Scientist: The target is a DUF86 domain-containing protein from Burkholderiaceae: MNAKQRQLRLHDYFEHMLEASRLCAAYLAGINKAEFFASRMIQQAVLMNIVIIGETATQIRDEHPDFVKANVNPAVPWHKMIGMRNRMAHGYFDTDFEFVWDTVKTHLPLLEHFIATRIEPQNGPESDGATPSSPDFGM

The starting minibinder has 75 residues: SEELTEEEIEENRQFLKDLLKERDSMLRLARRNGGRSEREFRKRFARQLERLREVMPLAPEQDRQVRELAEEMAQ

Folding the sequences together gives this model.
Amino acid sequence: MNAKQRQLRLHDYFEHMLEASRLCAAYLAGINKAEFFASRMIQQAVLMNIVIIGETATQIRDEHPDFVKANVNPAVPWHKMIGMRNRMAHGYFDTDFEFVWDTVKTHLPLLEHFIATRIEPQNGPESDGATPSSPDFGM
Amino acid sequence: SEELTEEEIEENRQFLKDLLKERDSMLRLARRNGGRSEREFRKRFARQLERLREVMPLAPEQDRQVRELAEEMAQ
């Protein structure tokens, strides 16, 4: 019961991280860094999804510590995912949007690859390119 | 952690203040697209706000503010 529910929640956590990461990329599609620095709306939309990724990684560490120990990606270590929001702060009131930009452009694609290999079906066909496939048990 | 530190509370407060400050701009952008594009934007944004509530440690007042924004975006 609890182990089955925990595994379903882990899969859901990964799906949520992947969607948040892809939304960050979508919000930046077709704009350059200067346009990003000029748009408070895009900055906050991206930052919300980065916060979701970091907080979800914290939940995974807390609820699935053995999985975290067994599944390390050197390019995107768990401590970097978990500390992602804090690394963007310049104190209580400032966000380092240069670092936010670099995170979306450089680190999130590596995270997406790591996650996709964990939640893709074993024999699954290519998804439509926007959403990873997952088993659907209806429960 | 299970209990928010003073630093975490203040960081959450500032993040939410900035996010809520952009509410009208986000709603305005969604309305510009209109129709199906607006509906999809609102639905995705509301979903992400609900996920934020699920994972981010929020004080009860902060949780209410995010919930109300998610409900407004989903309309």

Where do they meet?

Colleague: On a mostly helical surface. The binder's first helix sets F15 against target M48 and V51, and E22, M26 and L29 around target M41. Its second helix brings F45, Q48, L49 and L52 to the nonpolar patch of target M48, V51 and I52. Salt bridges join binder E22 to target R40 and binder R51 to target E19. All structures and effects here come from computation, not experiment.

Scientist: Each step is compared with the best design so far, the reference. What does E10M/V55H do to the start?

Colleague: It is predicted to destabilize the complex greatly. Binder E10 only grazes target F93, but V55 rests against target E55, T56 and Q59, where a polar ring may fit poorly. The variant cannot be placed reliably, so its contacts are unknown.

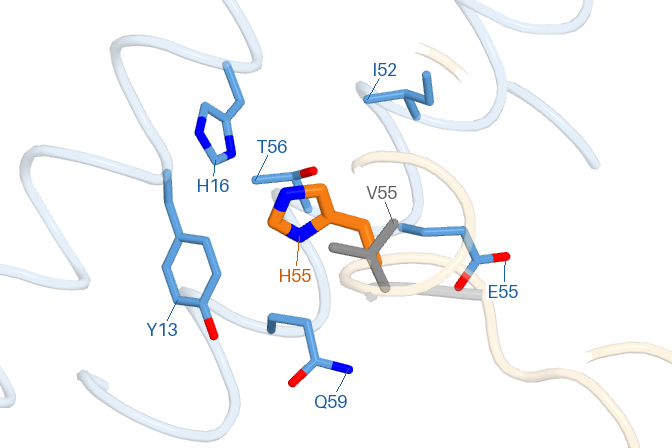
V55H overlaid on the reference pose near target E55, T56 and Q59, with the old side chain gray, the new orange and target residues blue. The close-ups each come from a single predicted structure, whose polar contacts are dashed; the text counts only contacts that most of the models share.

Scientist: And M26F/A46R/Q48F?

Colleague: Computed binding drops sharply, leaving no dependable pose. Binder M26 lies along target M41, Q44 and A45, while A46 has no lasting contact. Binder Q48 touches target L23, M48 and I52 and hydrogen-bonds to N49. Phenylalanine cannot make that bond, which may contribute.

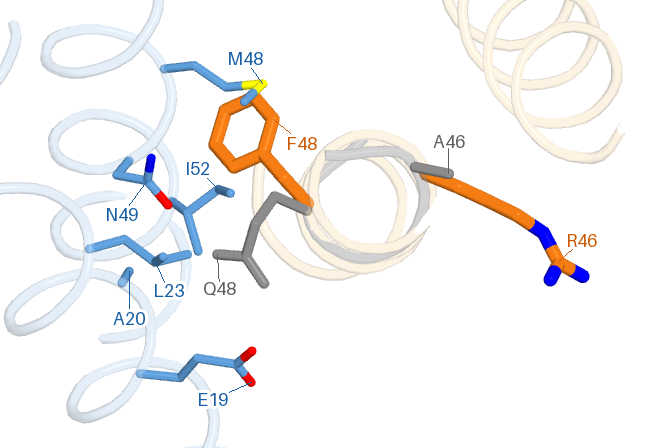
Q48F and A46R on the reference pose, with target L23, M48, N49 and I52.

Scientist: What about R13M/E22W/V55N?

Colleague: The complex is predicted to be far less stable, and its arrangement is uncertain. Binder R13 has no steady partner, so the other swaps are likelier causes. Tryptophan removes the charge that pairs with target R40, and asparagine puts a polar amide where valine meets target T56.

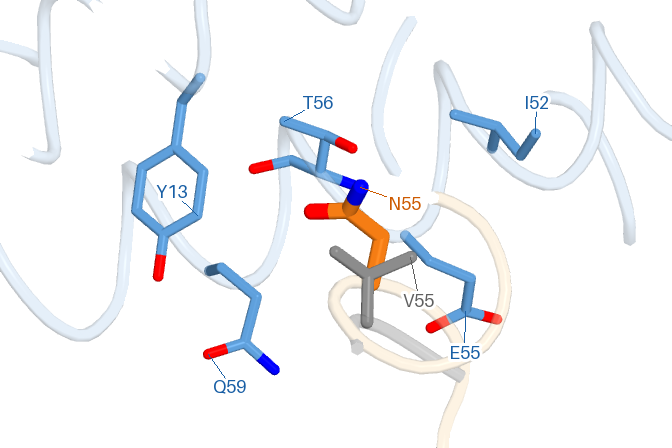
V55N on the reference pose, beside target E55, T56 and Q59.

Scientist: How does F15L/F45L/R51Q fare?

Colleague: Computed binding goes down steeply, with no trustworthy placement. Both binder phenylalanines cover target M48, and smaller leucines may cover it less well. Binder R51 leans on target H16 and pairs with E19, a salt bridge neutral glutamine cannot form.

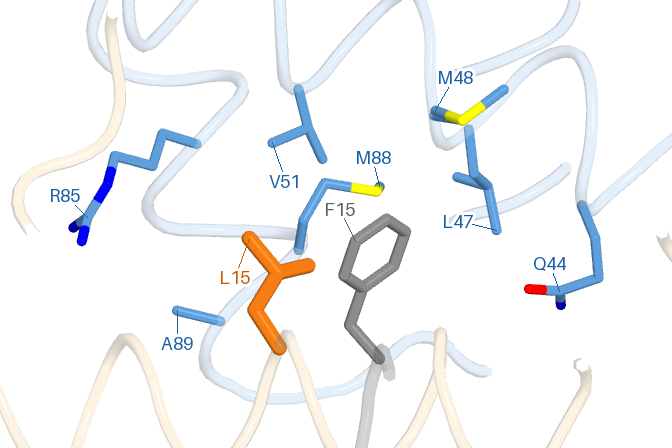
F15L near target M48, V51 and M88.

Scientist: What follows from E7R/L19G/L52H?

Colleague: A large predicted destabilization, and an unresolved pose. Binder E7 has no regular contact, and L19 just brushes target Q44 and M48, though glycine could loosen the first helix. Binder L52 lies against target V51 and I52, nonpolar neighbors that probably suit leucine better than histidine.

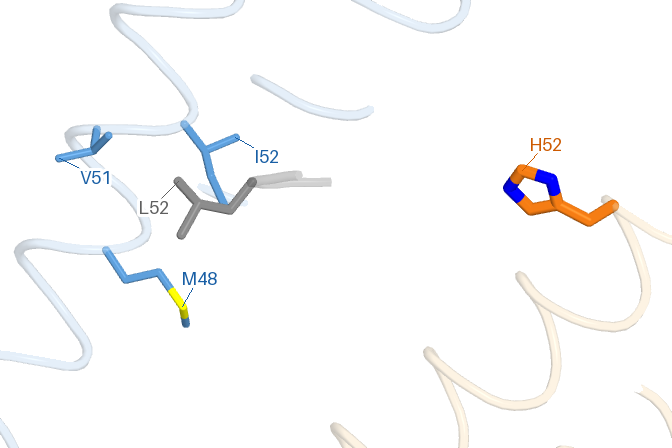
L52H on the reference pose, facing target M48, V51 and I52.

Scientist: And the pair R44E/V55M?

Colleague: Computed binding falls a long way. One swap reverses a charge at the fringe of target L23, and the other lengthens the side chain against target E55, T56 and Q59. Without a credible structure for the variant, neither can be singled out.

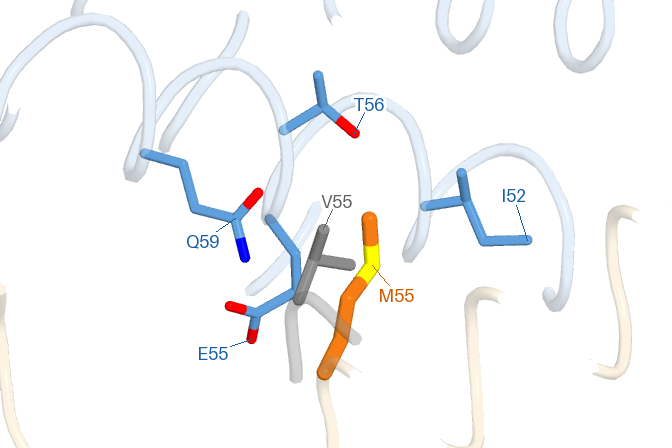
V55M with target I52, E55, T56 and Q59.

Scientist: What does L49F/R51A/V55T give?

Colleague: It is predicted to destabilize the complex severely, with no clear docking. Binder L49 gains bulk beside target M48, and alanine gives up the salt bridge to target E19. Threonine keeps valine's shape near target T56 but adds a hydroxyl. Any of these could matter.

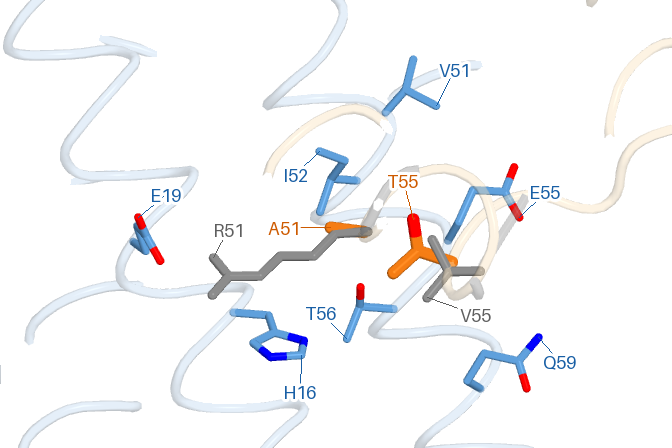
V55T and R51A on the reference pose, with target H16, E19 and T56.

Scientist: How about E22A/M26Q/Q48F?

Colleague: Computed binding is much lower, and no reliable pose emerges. The binder loses its acid for target R40, its nonpolar methionine at target M41 and its amide for target N49. The cost may therefore be spread over both helices.

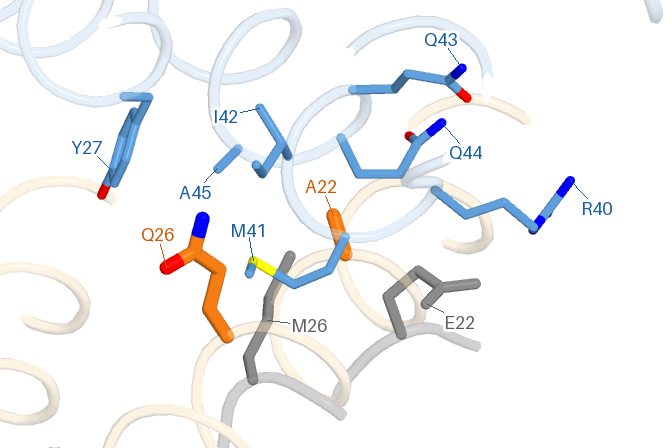
M26Q and E22A on the reference pose, near target R40, M41 and Q44.

Scientist: And E7V/E11R/Q48W?

Colleague: Predicted stability drops heavily, leaving the new contacts unknown. Binder E7 has no steady partner, but E11 has a backbone hydrogen bond with target R85, and an arginine there might be repelled. Tryptophan may also be too bulky for glutamine's place among target L23, M48 and I52.

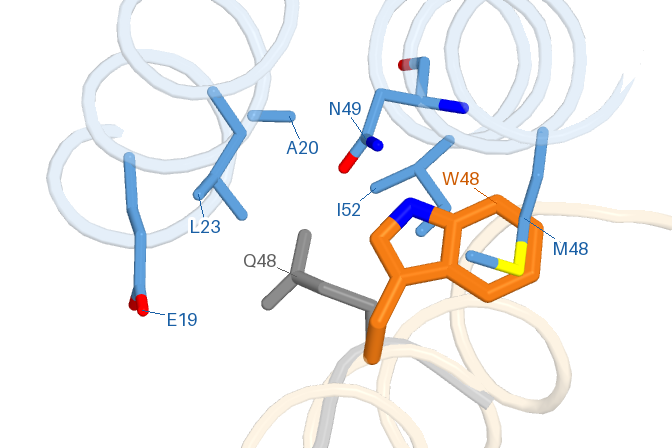
Q48W on the reference pose, among target L23, M48, N49 and I52.

Scientist: What happens with E22A/M26Q/L29M?

Colleague: Computed binding goes far down, and the placement is unsettled. All three binder positions meet target M41 from the first helix. Losing the salt bridge to target R40 while making position 26 more polar plausibly undermines this patch, even with binder Q48 intact.

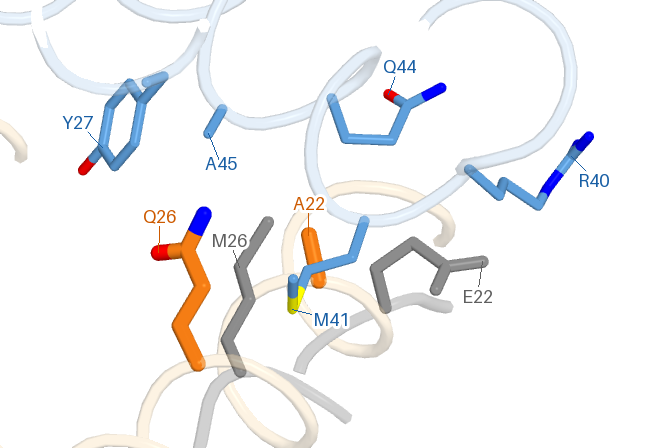
E22A and M26Q beside target R40, M41, Q44 and A45.

Scientist: What about E10V/F15L?

Colleague: It is predicted to destabilize the complex, though less severely than the preceding steps. Binder E10 hardly reaches target F93, so losing the aromatic ring against target M48 and V51 seems the likelier cause. The pose is too uncertain to confirm that, and the start remains the reference.

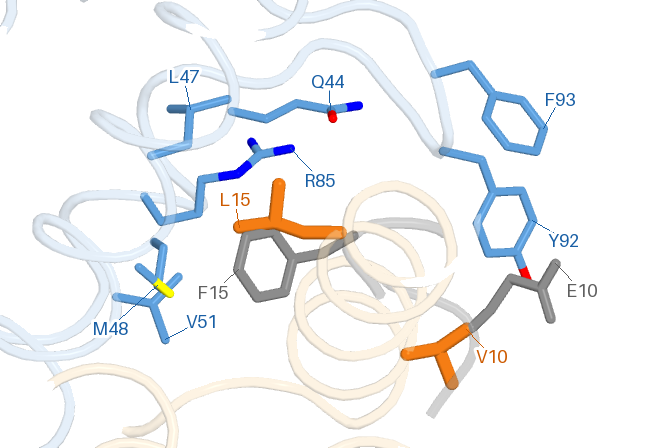
F15L and E10V with target M48, V51 and F93.

Scientist: How does Q14G/L29M fare?

Colleague: Computed binding goes up, and this becomes the reference. Binder Q14 rested on target F93, whereas glycine makes no lasting contact. Binder M29 meets target M41 as leucine did, and its longer, flexible chain may fit there better. Elsewhere, binder M26 loses target Q44, and binder V55 loses target T56 and Q59, so the contacts do not readily explain the gain. Any benefit from L29M was also not enough to offset E22A/M26Q earlier.

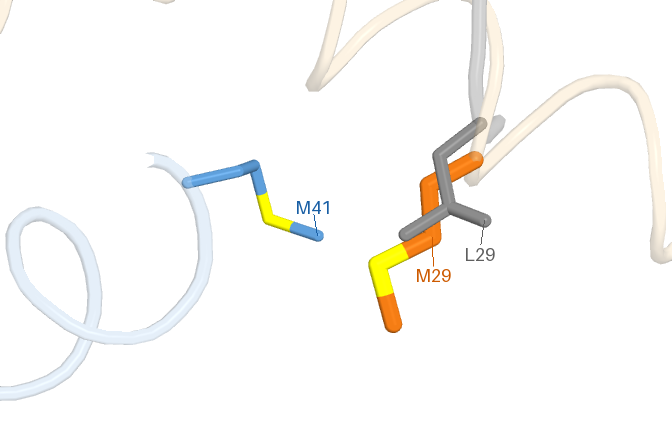
L29M beside target M41.

Scientist: From there, what does E8N/E22H/S25E do?

Colleague: It is predicted to destabilize the complex. Binder position 8 gains only a glancing touch on target N86. Binder E22 lay against target R40, M41 and Q44, but histidine keeps just M41. Binder position 25 still meets target M41, now setting a charge beside a nonpolar side chain. These changes may outweigh a new salt bridge from binder D18 to target R40.

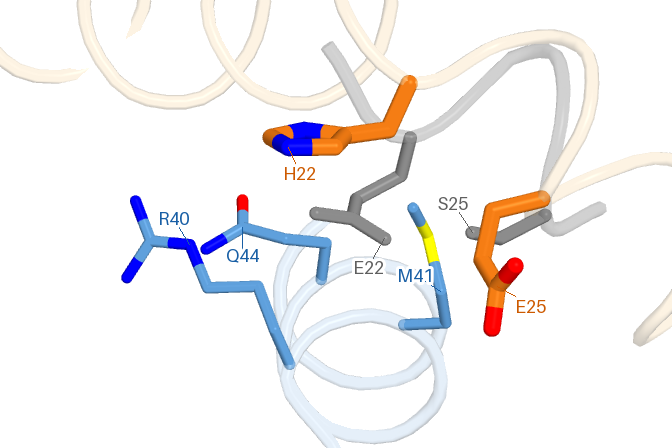
E22H and S25E with target R40, M41 and Q44.

Scientist: And G14Q/D18A/E54K?

Colleague: It is predicted to stabilize the complex greatly, and it becomes the reference, with M29 carried along. The binder's restored Q14 skims target A89, and position 18 trades a faint contact with target Q44 for one with M88. Binder E54 had no steady partner, whereas K54 lies against target H16.

The pose also shifts. Binder L19 settles on target M48, while binder S25 hydrogen-bonds to target R40 and binder M26 presses against that same arginine. Binder F15 leaves target L47 and M48, and binder E22 stops packing against target R40, though the two form a salt bridge. Alanine may steady the first helix, and lysine may suit the acidic surroundings of target E19 and E55, but no swap is isolated.

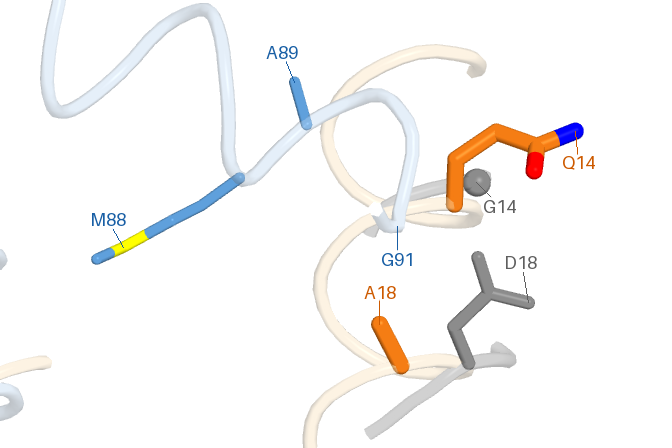
D18A and G14Q near target M88 and A89, with the old binder overlaid on the new pose.

Scientist: What does E11Y/R51F/V55F do to that reference?

Colleague: Computed binding falls sharply, with no convincing pose. Binder E11 is only in light contact with target R85 and A89. Binder R51, however, now touches target I52, pairs with E19 and hydrogen-bonds to N49, and phenylalanine can supply neither polar link. A ring replacing binder V55 may also crowd target H16, E55 and T56.

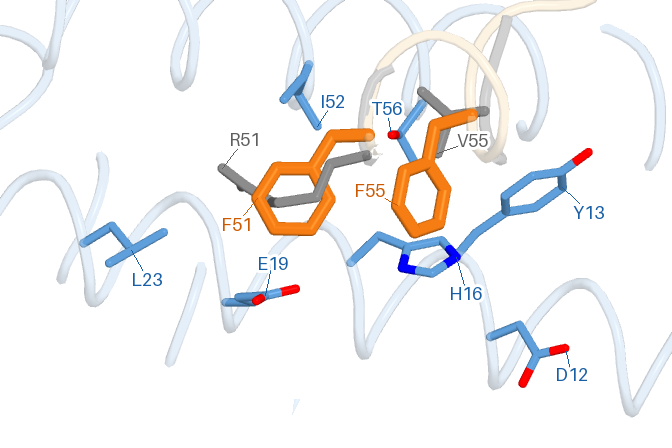
R51F and V55F on the reference pose, with target H16, E19, I52 and T56.

Scientist: How about M26Q/Q48F?

Colleague: The pair is predicted to destabilize the complex strongly, and its geometry is unresolved. In the reference, binder M26 spans target R40, M41 and Q44. Binder Q48 rests on target M48 and hydrogen-bonds to target Q44 and the backbone of A45. The swaps probably misplace polarity, adding an amide at a packing position and removing one that has partners.

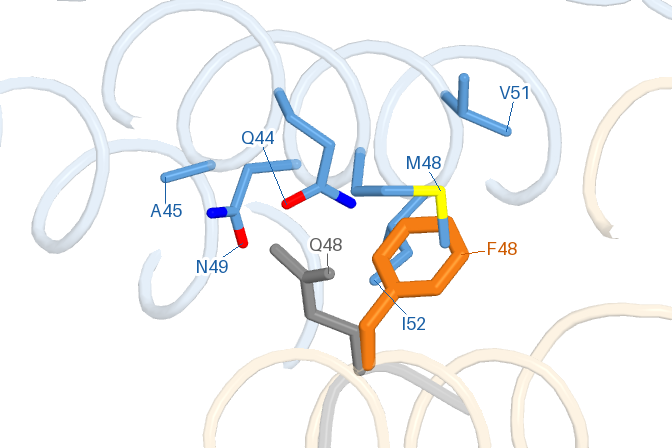
Q48F on the reference pose, near target Q44, A45 and M48.

Scientist: And E11H/L52D?

Colleague: Computed binding goes down greatly, with no secure placement. Binder E11 only grazes target R85 and A89, as binder L52 now does target V51 and I52, so lost contacts explain little. Aspartate may be costly because it favors helices poorly and brings charge to a nonpolar patch.

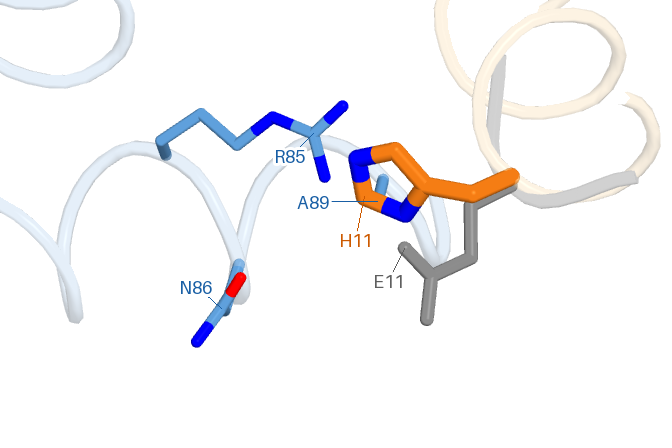
E11H on the reference pose, beside target R85, N86 and A89.

Scientist: Which design ranks best overall?

Colleague: The start with D18A/L29M/E54K, whose computed binding is far higher and whose interface is confidently predicted: SEELTEEEIEENRQFLKALLKERDSMLRMARRNGGRSEREFRKRFARQLERLRKVMPLAPEQDRQVRELAEEMAQ

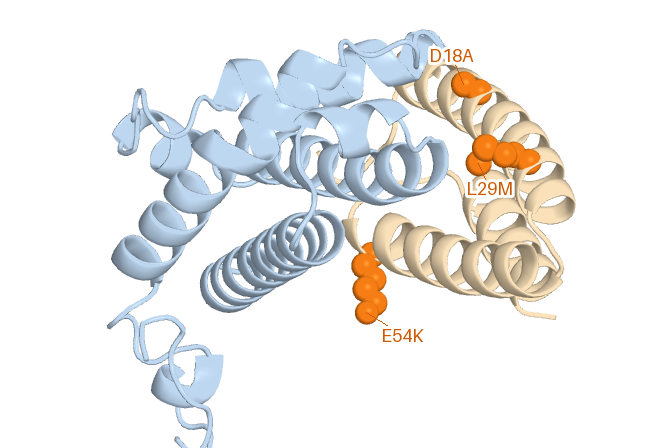
The final complex, with the target pale blue, the binder pale orange and the D18A/L29M/E54K side chains as orange spheres.

Scientist: So what does this target want from a binder?

Colleague: The predictions favor nonpolar packing flanked by matched polar groups. On the binder's first helix, that means aromatic F15 against target V51 and M88, L19 against target M48, and flexible methionines at 26 and 29 over target R40 and M41. Acidic E22 and small, polar S25 engage target R40, N12 hydrogen-bonds to target R85, and alanine fits at 18.

On the second helix, they favor F41 against target M41, and R44 and Q48 as hydrogen-bonding partners for target Q44 and nearby backbone. Binder R51 supplies a positive charge for target E19 and a hydrogen bond for N49, while K54 and compact V55 sit by target H16.

The predictions disfavor variants with aromatic rings at binder 48, bulkier or more polar residues at 55, polar ones at 26 or 52, leucine at 15, or no charge at 22 or 51. Every swap came with others, so these preferences are inferred from combinations.